# Antibody replacements at the surface of a YqcC family protein

The target was a YqcC family protein from Aliiglaciecola: MTISRTEILNRLSNLEVVMRREKLWAAQAPSQDALKSELPFAFDTLSIEQWLQFVFIPKMTELINRGLALPNSMVILPAVQNSLREEDYPLVYKAINEIDLLFNAGNPKS

The starting antibody Fv, with each chain numbered sequentially, was: VH: EVQLVESGGGLVQPGGSLRLSCAASGFTFFYKYDSWVRQAPGKGLEWVSLIVGSSRTNYADSVKGRFIISRDNSKNTLYLQMNSLRAEDTAVYYCARYEDFSLEPVWGQGTTVTVSS VL: DIQLTQSPSFLSASVGDRVTITCRASQGISPLLAWYQQKPGKAPKLLIYGISYLQSGVPSRFSGSGSGTEFKLTISSLQPEDFATYYCQQLSKSPSLTFGQGTRLEIK

Co-folded model of the target and the binder:
């Protein structure tokens, strides 16, 4: 299955919109050292919202714009659940779930 | 389809050495976190070693100084060099991988190492 | 490093029972918490990843929950094939993978 690159860009754009609306979009970037974390989701140096804004969105956008290979799978929603409550951030939850589902085409998780 | 396949297990005498391999296939990019996990007969799962990013490694205390993890990205293969083997190193050895952007780990099927005089 | 302690270490239960196994971390929060099932003579089988997400092919009677330092695996109605040893596993910031000591679930 080929994932639509245009649809991914639309979902990333929506993620930024809902992060701004729900007040998770920061004005200042983390340090370069924090951004260079080698651990999954940079969980040692970044909050999940920092990781989304400064690592995930930029990297996915770069992959798409340069025509590079995309991830085989996407499982981000659990990392969001670990840090952010759905009742406080319903739009971000929805946006992340839709991105995860897009990469898990034909086999959605409930 | 992503897959990890371990090989290189066998019977070795105490004090001997063995090199395990974990061949990866179906991964297109973004493998930052690879590890070895073992299970001795009748015992629980025990983490052994990991390699993160380009070269950062860590080891369980029980193997530190004796085992060396490495990765050859051109061959898409993870290695575990096991030196100064002891009877307590007898186990099934598994490799495991986390890709970027996913909390779903991928596991191999295991290779058996037996250390016996 | 983070220690994972499972409770109970041993559990005897009947088919149809609701079973809960608890995994406590000594510190830290990690989104990379998983649950494994292992039957004698078989390789471990991933049940749940990311705290609460079922691996493909795992029955819906299995569920995971938790946050902070306490996490639970629940089997809503125990089946004969569920008698096994269960492990939790978490990625720590050290970094290291950490396993609980296991919970053996046996038929009553």
């Amino acid at each position: 299955m080929t994932i639509s690159r245009t649809e991914i860009l639309n979902r990333l754009s929506n993620l930024e919109v809902v992060m701004r609306r729900e007040k998770l979009w920061a004005a200042q970037a983390p340090s370069q050292d924090a951004l260079k974390s080698e651990l999954p989701f940079a969980f040692d140096t970044l909050s999940i919202e920092q990781w989304l804004q400064f690592v995930f969105i930029p990297k996915m956008t770069e992959l798409i714009n340069r025509g590079l290979a995309l991830p085989n799978s996407m499982v981000i929603l659990p990392a969001v659940q670990n840090s952010l409550r759905e009742e406080d951030y319903p739009l971000v939850y929805k946006a992340i779930n839709e991105i995860d589902l897009l990469f898990n085409a034909g086999n959605p998780k409930s | 389809e992503v897959q990890l396949v371990e090989s290189g297990g066998g019977l070795v005498q105490p004090g001997g050495s063995l090199r395990l391999s974990c061949a990866a296939s179906g991964f297109t990019f973004f493998y930052k976190y690879d590890s070895w996990v073992r299970q001795a007969p009748g015992k629980g799962l025990e983490w052994v070693s990991l390699i993160v990013g380009s070269s950062r490694t860590n080891y369980a205390d029980s193997v530190k100084g004796r085992f060396i993890i490495s990765r050859d990205n051109s061959k898409n293969t993870l290695y575990l060099q096991m030196n100064s083997l002891r009877a307590e190193d007898t186990a099934v050895y598994y490799c495991a991988r986390y890709e970027d952007f996913s909390l779903e780990p991928v596991w191999g099927q295991g290779t058996t190492v037996t250390v016996s005089s | 490093d983070i220690q994972l302690t499972q409770s109970p270490s041993f559990l005897s239960a009947s088919v149809g029972d609701r079973v809960t196994i608890t995994c406590r971390a000594s510190q830290g929060i990690s989104p990379l918490l998983a649950w494994y099932q292992q039957k004698p003579g078989k390789a471990p089988k991933l049940l749940i990843y990311g705290i609460s997400y079922l691996q493909s092919g795992v029955p819906s009677r299995f569920s995971g929950s938790g946050s902070g330092t306490e996490f639970k695996l629940t089997i809503s109605s125990l089946q004969p094939e569920d008698f096994a040893t269960y492990y939790c596993q978490q990625l720590s910031k050290s970094p290291s993978l950490t396993f609980g000591q296991g919970t053996r679930l046996e038929i009553k």

All structures and binding effects described here were computed rather than measured.

## The heavy-chain CDR-H3 loop and its neighbors

The first variant combined heavy-chain Y33G, F101G and L103M. Y33 had rested on target P40, and F101 had sat among target W51, F56, K59, M60, P71 and M74. L103 had touched target F41, P78 and A79, and both F101 and L103 had made backbone hydrogen bonds to target V75. The combination was predicted to be very harmful. No reliable bound arrangement emerged. Glycine has no side chain, so removing two aromatic rings probably cost much of the hydrophobic packing.

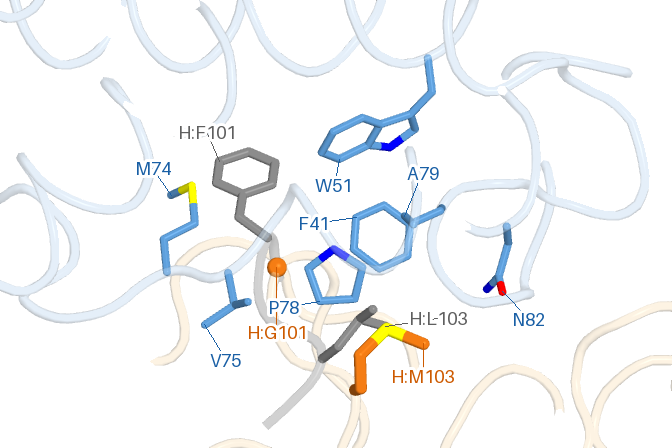
Heavy-chain F101G and L103M near target F41, W51, M74, V75 and P78, with old side chains in gray, new ones in orange and target residues in blue. Dashes in these pictures mark polar contacts in a single prediction; a bond that most other predictions lack is treated as absent in the text.

The next variant made heavy-chain Y33A and L103P with light-chain L32F, where the leucine had touched target P40 and F43. Computed binding went up, and this became the parent sequence. Light-chain F32 added target F41 to its contacts, and heavy-chain R56 gained a salt bridge to target D44. Heavy-chain A33 only grazed the target, while P103, lacking an amide hydrogen, gave up the backbone bond but packed against target V75. The new ring may have suited the target's aromatic loop, although any of the three replacements could have contributed.

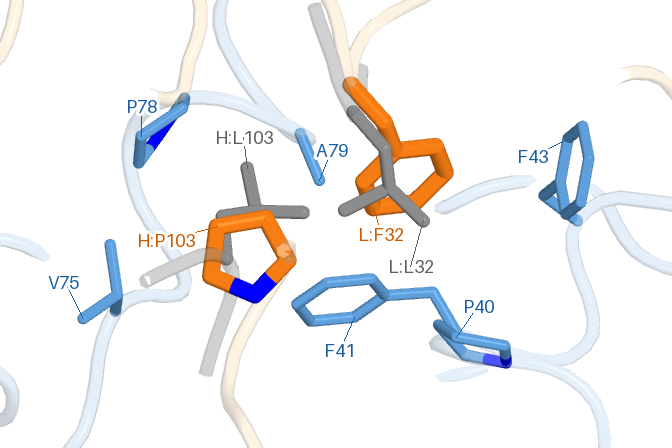
Heavy-chain L103P and light-chain L32F with target P40, F41, F43, V75 and P78.

## Around target residues 37 to 44

Heavy-chain V52I and G53L were paired with light-chain S56A. V52 had lain against target E38 and L39, G53 had brushed E38, and S56 had no stable contact. These replacements were expected to hurt badly. The complex could not be modelled with confidence, perhaps because CDR-H2 lacked room for two larger residues.

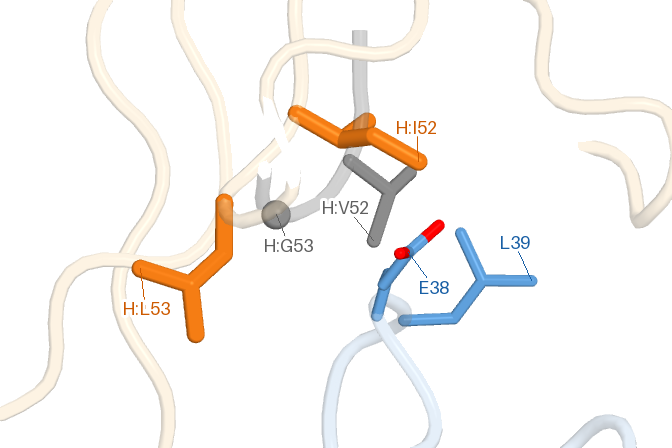
Heavy-chain V52I and G53L beside target E38 and L39.

Another variant introduced heavy-chain Y31K and D100E with light-chain P95A. Y31 had touched target P40 and hydrogen-bonded to the F41 backbone, D100 had skimmed target S73, and P95 had contacted target L39. The set was predicted to be helpful and was carried into the parent sequence.

Heavy-chain K31 now hydrogen-bonded to the target S37 backbone and lay against E38. E100 formed a backbone bond with target F41 and a salt bridge with K59, while light-chain A95 made no lasting contact. Elsewhere, light-chain S56 gained a hydrogen bond to the target K109 backbone. Glutamate's extra methylene plausibly helped it reach the lysine, but its effect was not isolated.

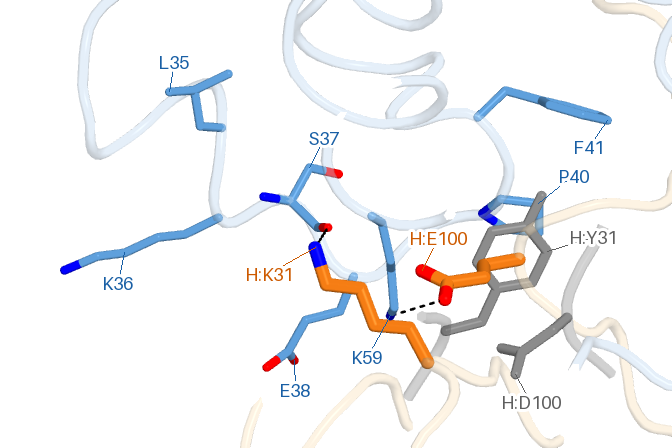
Heavy-chain Y31K and D100E with target S37, E38, P40, F41 and K59.

Heavy-chain E100F and F101I then changed the residue bonded to target F41 and K59 and the ring seated against target W51 and F56. Computed binding fell sharply. F100 kept the backbone bond and touched target W51 and V55, but could not form a salt bridge. I101 lost target F56, K59 and M60, suggesting that a shorter, branched side chain filled this pocket less well.

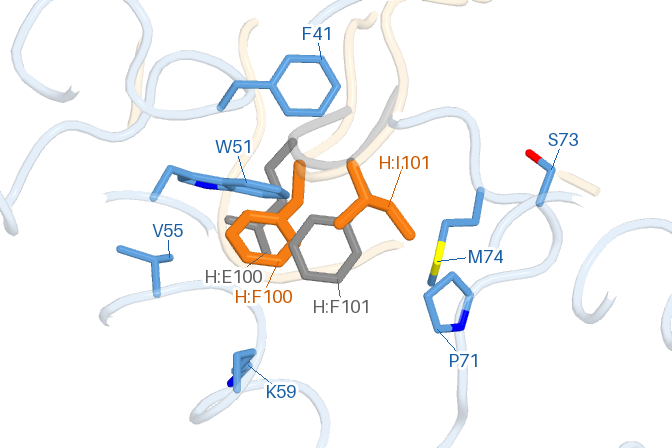
Heavy-chain E100F and F101I among target F41, W51, V55, K59 and M74.

Heavy-chain V52K came with light-chain G50M and L91Y. The old residues had respectively touched target E38 and L39, grazed P78, and packed against P40 and F43. This variant was predicted to be strongly harmful, and it yielded no dependable complex. All three side chains grew, so crowding may have outweighed any attraction between the lysine and target E38.

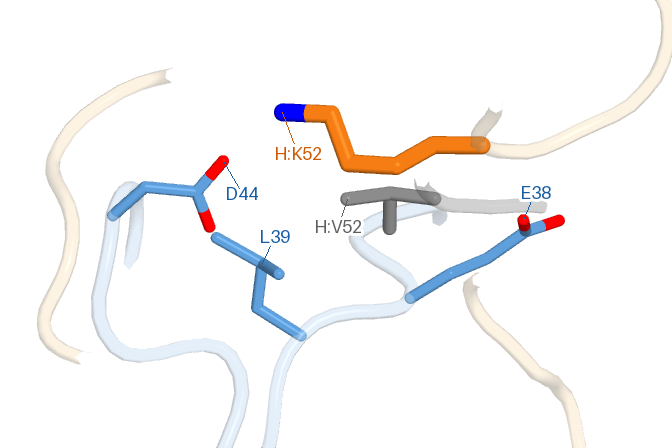
Heavy-chain V52K near target E38, L39 and D44.

## Where CDR-H3 meets target S73 and V75

Heavy-chain S102K and light-chain S30P replaced serines lying against target V75 and F43, respectively. The pair was expected to hurt. K102 hydrogen-bonded to target S73 instead of packing on V75, and P30 lost steady contact. The new hydrogen bond apparently did not repay the lost packing.

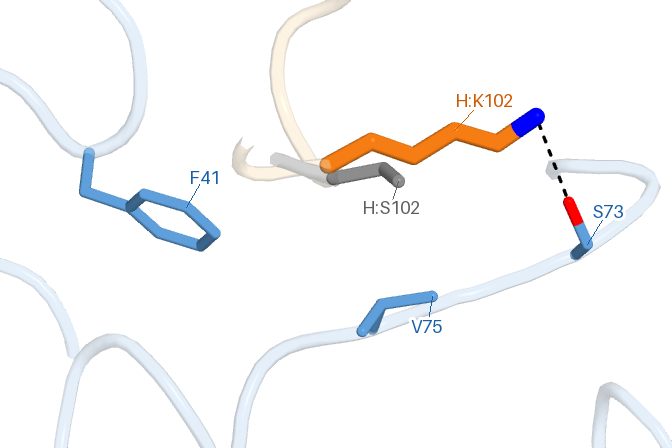
Heavy-chain S102K with target F41, S73 and V75.

Heavy-chain F30W, S102D and P103T followed. F30 had covered target L63, L70 and P71, S102 had touched V75, and P103 had by now settled against F41, V75 and P78. Computed binding dropped steeply. D102 hydrogen-bonded to target S73 and T103 restored the backbone bond to V75. However, W30 left its hydrophobic patch, and heavy-chain E100 lost its salt bridge. Those losses probably outweighed the added polar contacts.

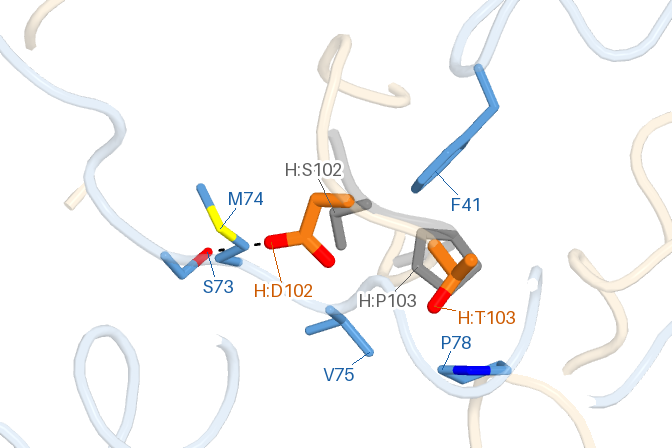
Heavy-chain S102D and P103T with target F41, S73, V75 and P78.

Heavy-chain S102E again altered the contact with target V75, this time alongside light-chain S92N, whose serine had only brushed target L39 and F43. The predicted effect was very harmful. Both new residues hardly met the target, and heavy-chain E100 traded its bonds to target F41 and K59 for a hydrogen bond to W51. A long, charged residue at 102 may have displaced the loop.

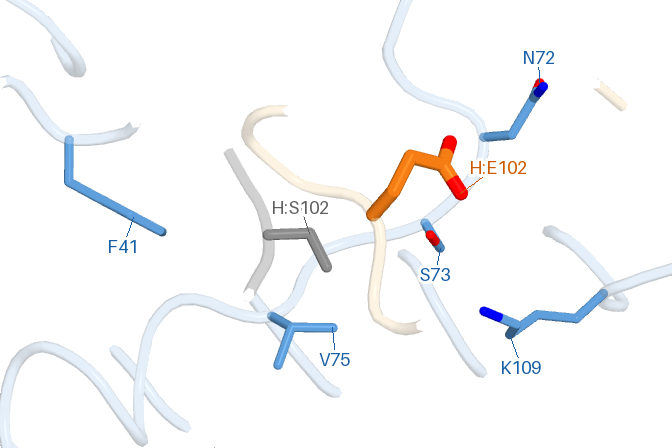
Heavy-chain S102E near target F41, S73 and V75.

Heavy-chain E100K reversed the charge facing target K59, while P103A removed the ring against target F41, V75 and P78. Together they were expected to hurt greatly. K100 made only glancing contacts, losing both the salt bridge and the backbone bond. A103 retained target P78 and bonded to the V75 backbone. Repulsion from target K59 was one likely cause, and a looser loop another.

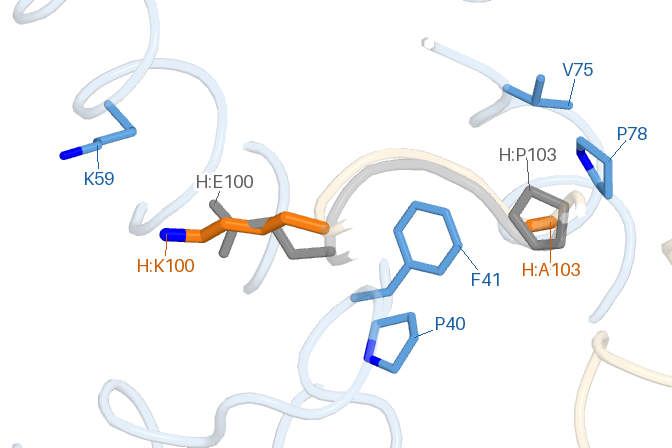
Heavy-chain E100K and P103A with target F41, K59, V75 and P78.

## The light-chain CDR-L1 loop and nearby heavy-chain positions

Light-chain S30E and F32W changed two residues touching target F43, with F32 also covering P40 and F41. Computed binding went down. E30 kept its contact, but W32 no longer reached target P40, so the larger ring may have fitted this loop less closely.

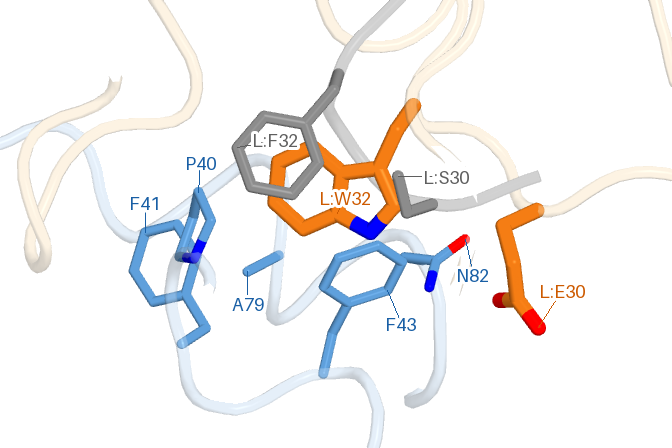
Light-chain S30E and F32W with target P40, F41 and F43.

The following variant joined heavy-chain V52D and S102A to light-chain I29F. V52 had packed against target E38 and L39, S102 against V75, and I29 had just reached N82. It was predicted to be highly harmful. F29 made fuller contact with target N82, but A102 only skimmed the surface. D52 lost target L39 and put a negative charge beside E38, a plausible source of repulsion.

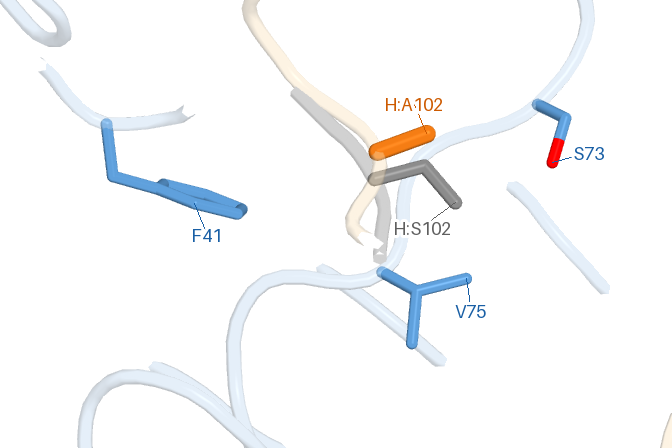
Heavy-chain S102A near target F41, S73 and V75.

Heavy-chain S102A and light-chain F32W, at the contacts with target V75 and the P40 to F43 loop, were next combined with light-chain Y53F. That tyrosine had rested on target V75 and P78. Computed binding fell a long way. W32 gained target A79 but again missed P40, F53 exchanged target V75 for Q81, and A102 also left V75. Poorer coverage of that valine may have contributed.

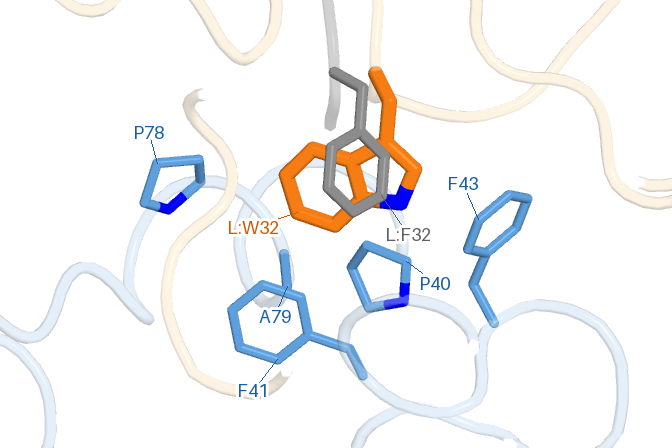
Light-chain F32W with target P40, F41, F43 and A79.

Heavy-chain F30M and light-chain F32K removed two rings, one from target L63, L70 and P71 and the other from P40, F41 and F43. The pair was expected to hurt severely. M30 found no stable contact, K32 held only target F43, and heavy-chain E100 lost its backbone bond. Flexible side chains, one of them charged, were probably poor substitutes on these nonpolar surfaces.

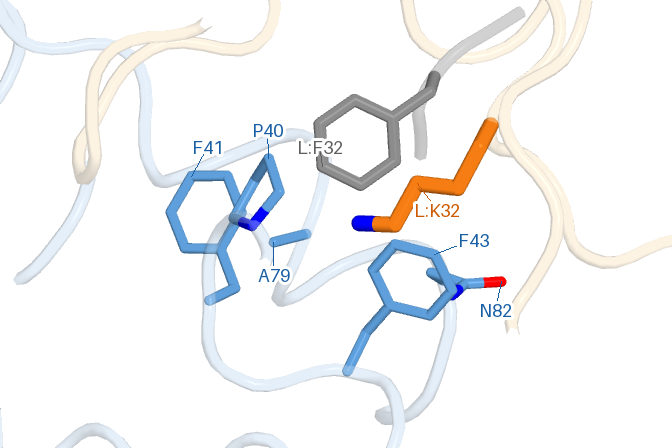
Light-chain F32K with target P40, F41 and F43.

Heavy-chain E99G and light-chain I29V shortened two residues with marginal contacts, E99 near target P40 and N72, and I29 near N82. This variant was predicted to be helpful and became the parent sequence. Both positions still made little contact, while the heavy-chain G26 backbone gained a hydrogen bond to target N72. Heavy-chain E100 lost its salt bridge, and F30 and F101 lost some packing. The contacts did not clearly explain the improvement.

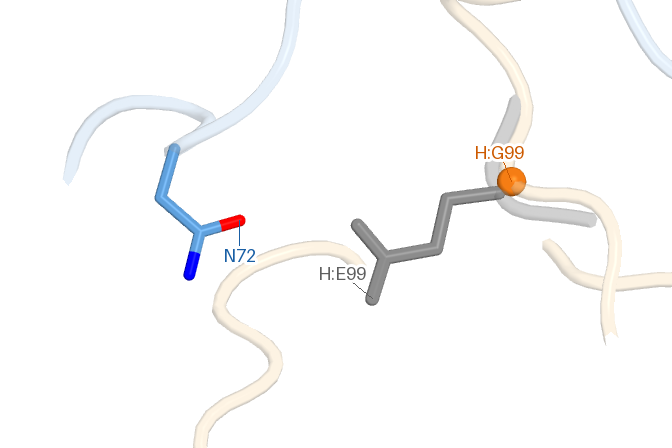
Heavy-chain E99G near target N72.

## The assembled interface

That variant was the best overall, with a confidently modelled interface and far better predicted binding than the start. It carried heavy-chain Y31K, Y33A, E99G, D100E and L103P, and light-chain I29V, L32F and P95A.

Its sequence was: VH: EVQLVESGGGLVQPGGSLRLSCAASGFTFFKKADSWVRQAPGKGLEWVSLIVGSSRTNYADSVKGRFIISRDNSKNTLYLQMNSLRAEDTAVYYCARYGEFSPEPVWGQGTTVTVSS VL: DIQLTQSPSFLSASVGDRVTITCRASQGVSPFLAWYQQKPGKAPKLLIYGISYLQSGVPSRFSGSGSGTEFKLTISSLQPEDFATYYCQQLSKSASLTFGQGTRLEIK

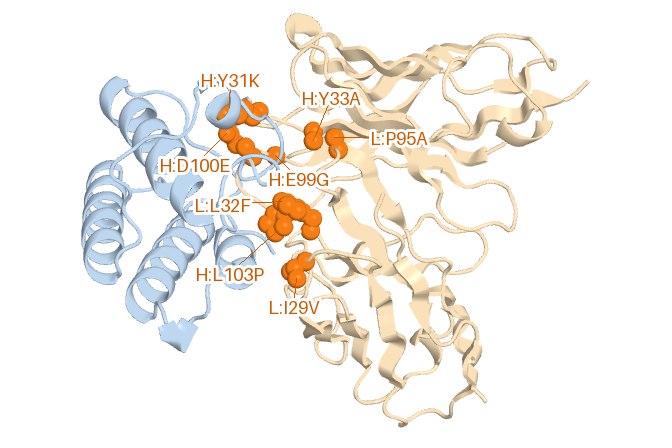
The whole final complex, with the target in pale blue, the binder in pale orange and side chains that differ from the start as orange spheres.

Because replacements always came in groups, preferences at single positions remained inferences. The predictions favored two aromatic anchors: heavy-chain F101 against target W51, F56, P71 and M74, and light-chain F32 against target P40, F41 and F43, supported by light-chain L91. Around target V75 and P78, they favored compact heavy-chain S102 and P103, together with light-chain Y49 and Y53.

The preferred polar contacts included backbone bonds from heavy-chain E100 and F101 to target F41 and V75. Heavy-chain R56, R71 and E104 paired with target D44, E38 and K109, respectively, whereas the salt bridge to K59 appeared dispensable. Beside target E38 and L39, the models favored small, uncharged heavy-chain V52 and G53.

The predictions argued against shrinking heavy-chain F101, replacing heavy-chain F30 or E100, adding bulk or charge at heavy-chain 52, and putting tryptophan or lysine at light-chain 32. At heavy-chain 102, every variant with a charged residue or alanine fared worse than the parent sequence with serine.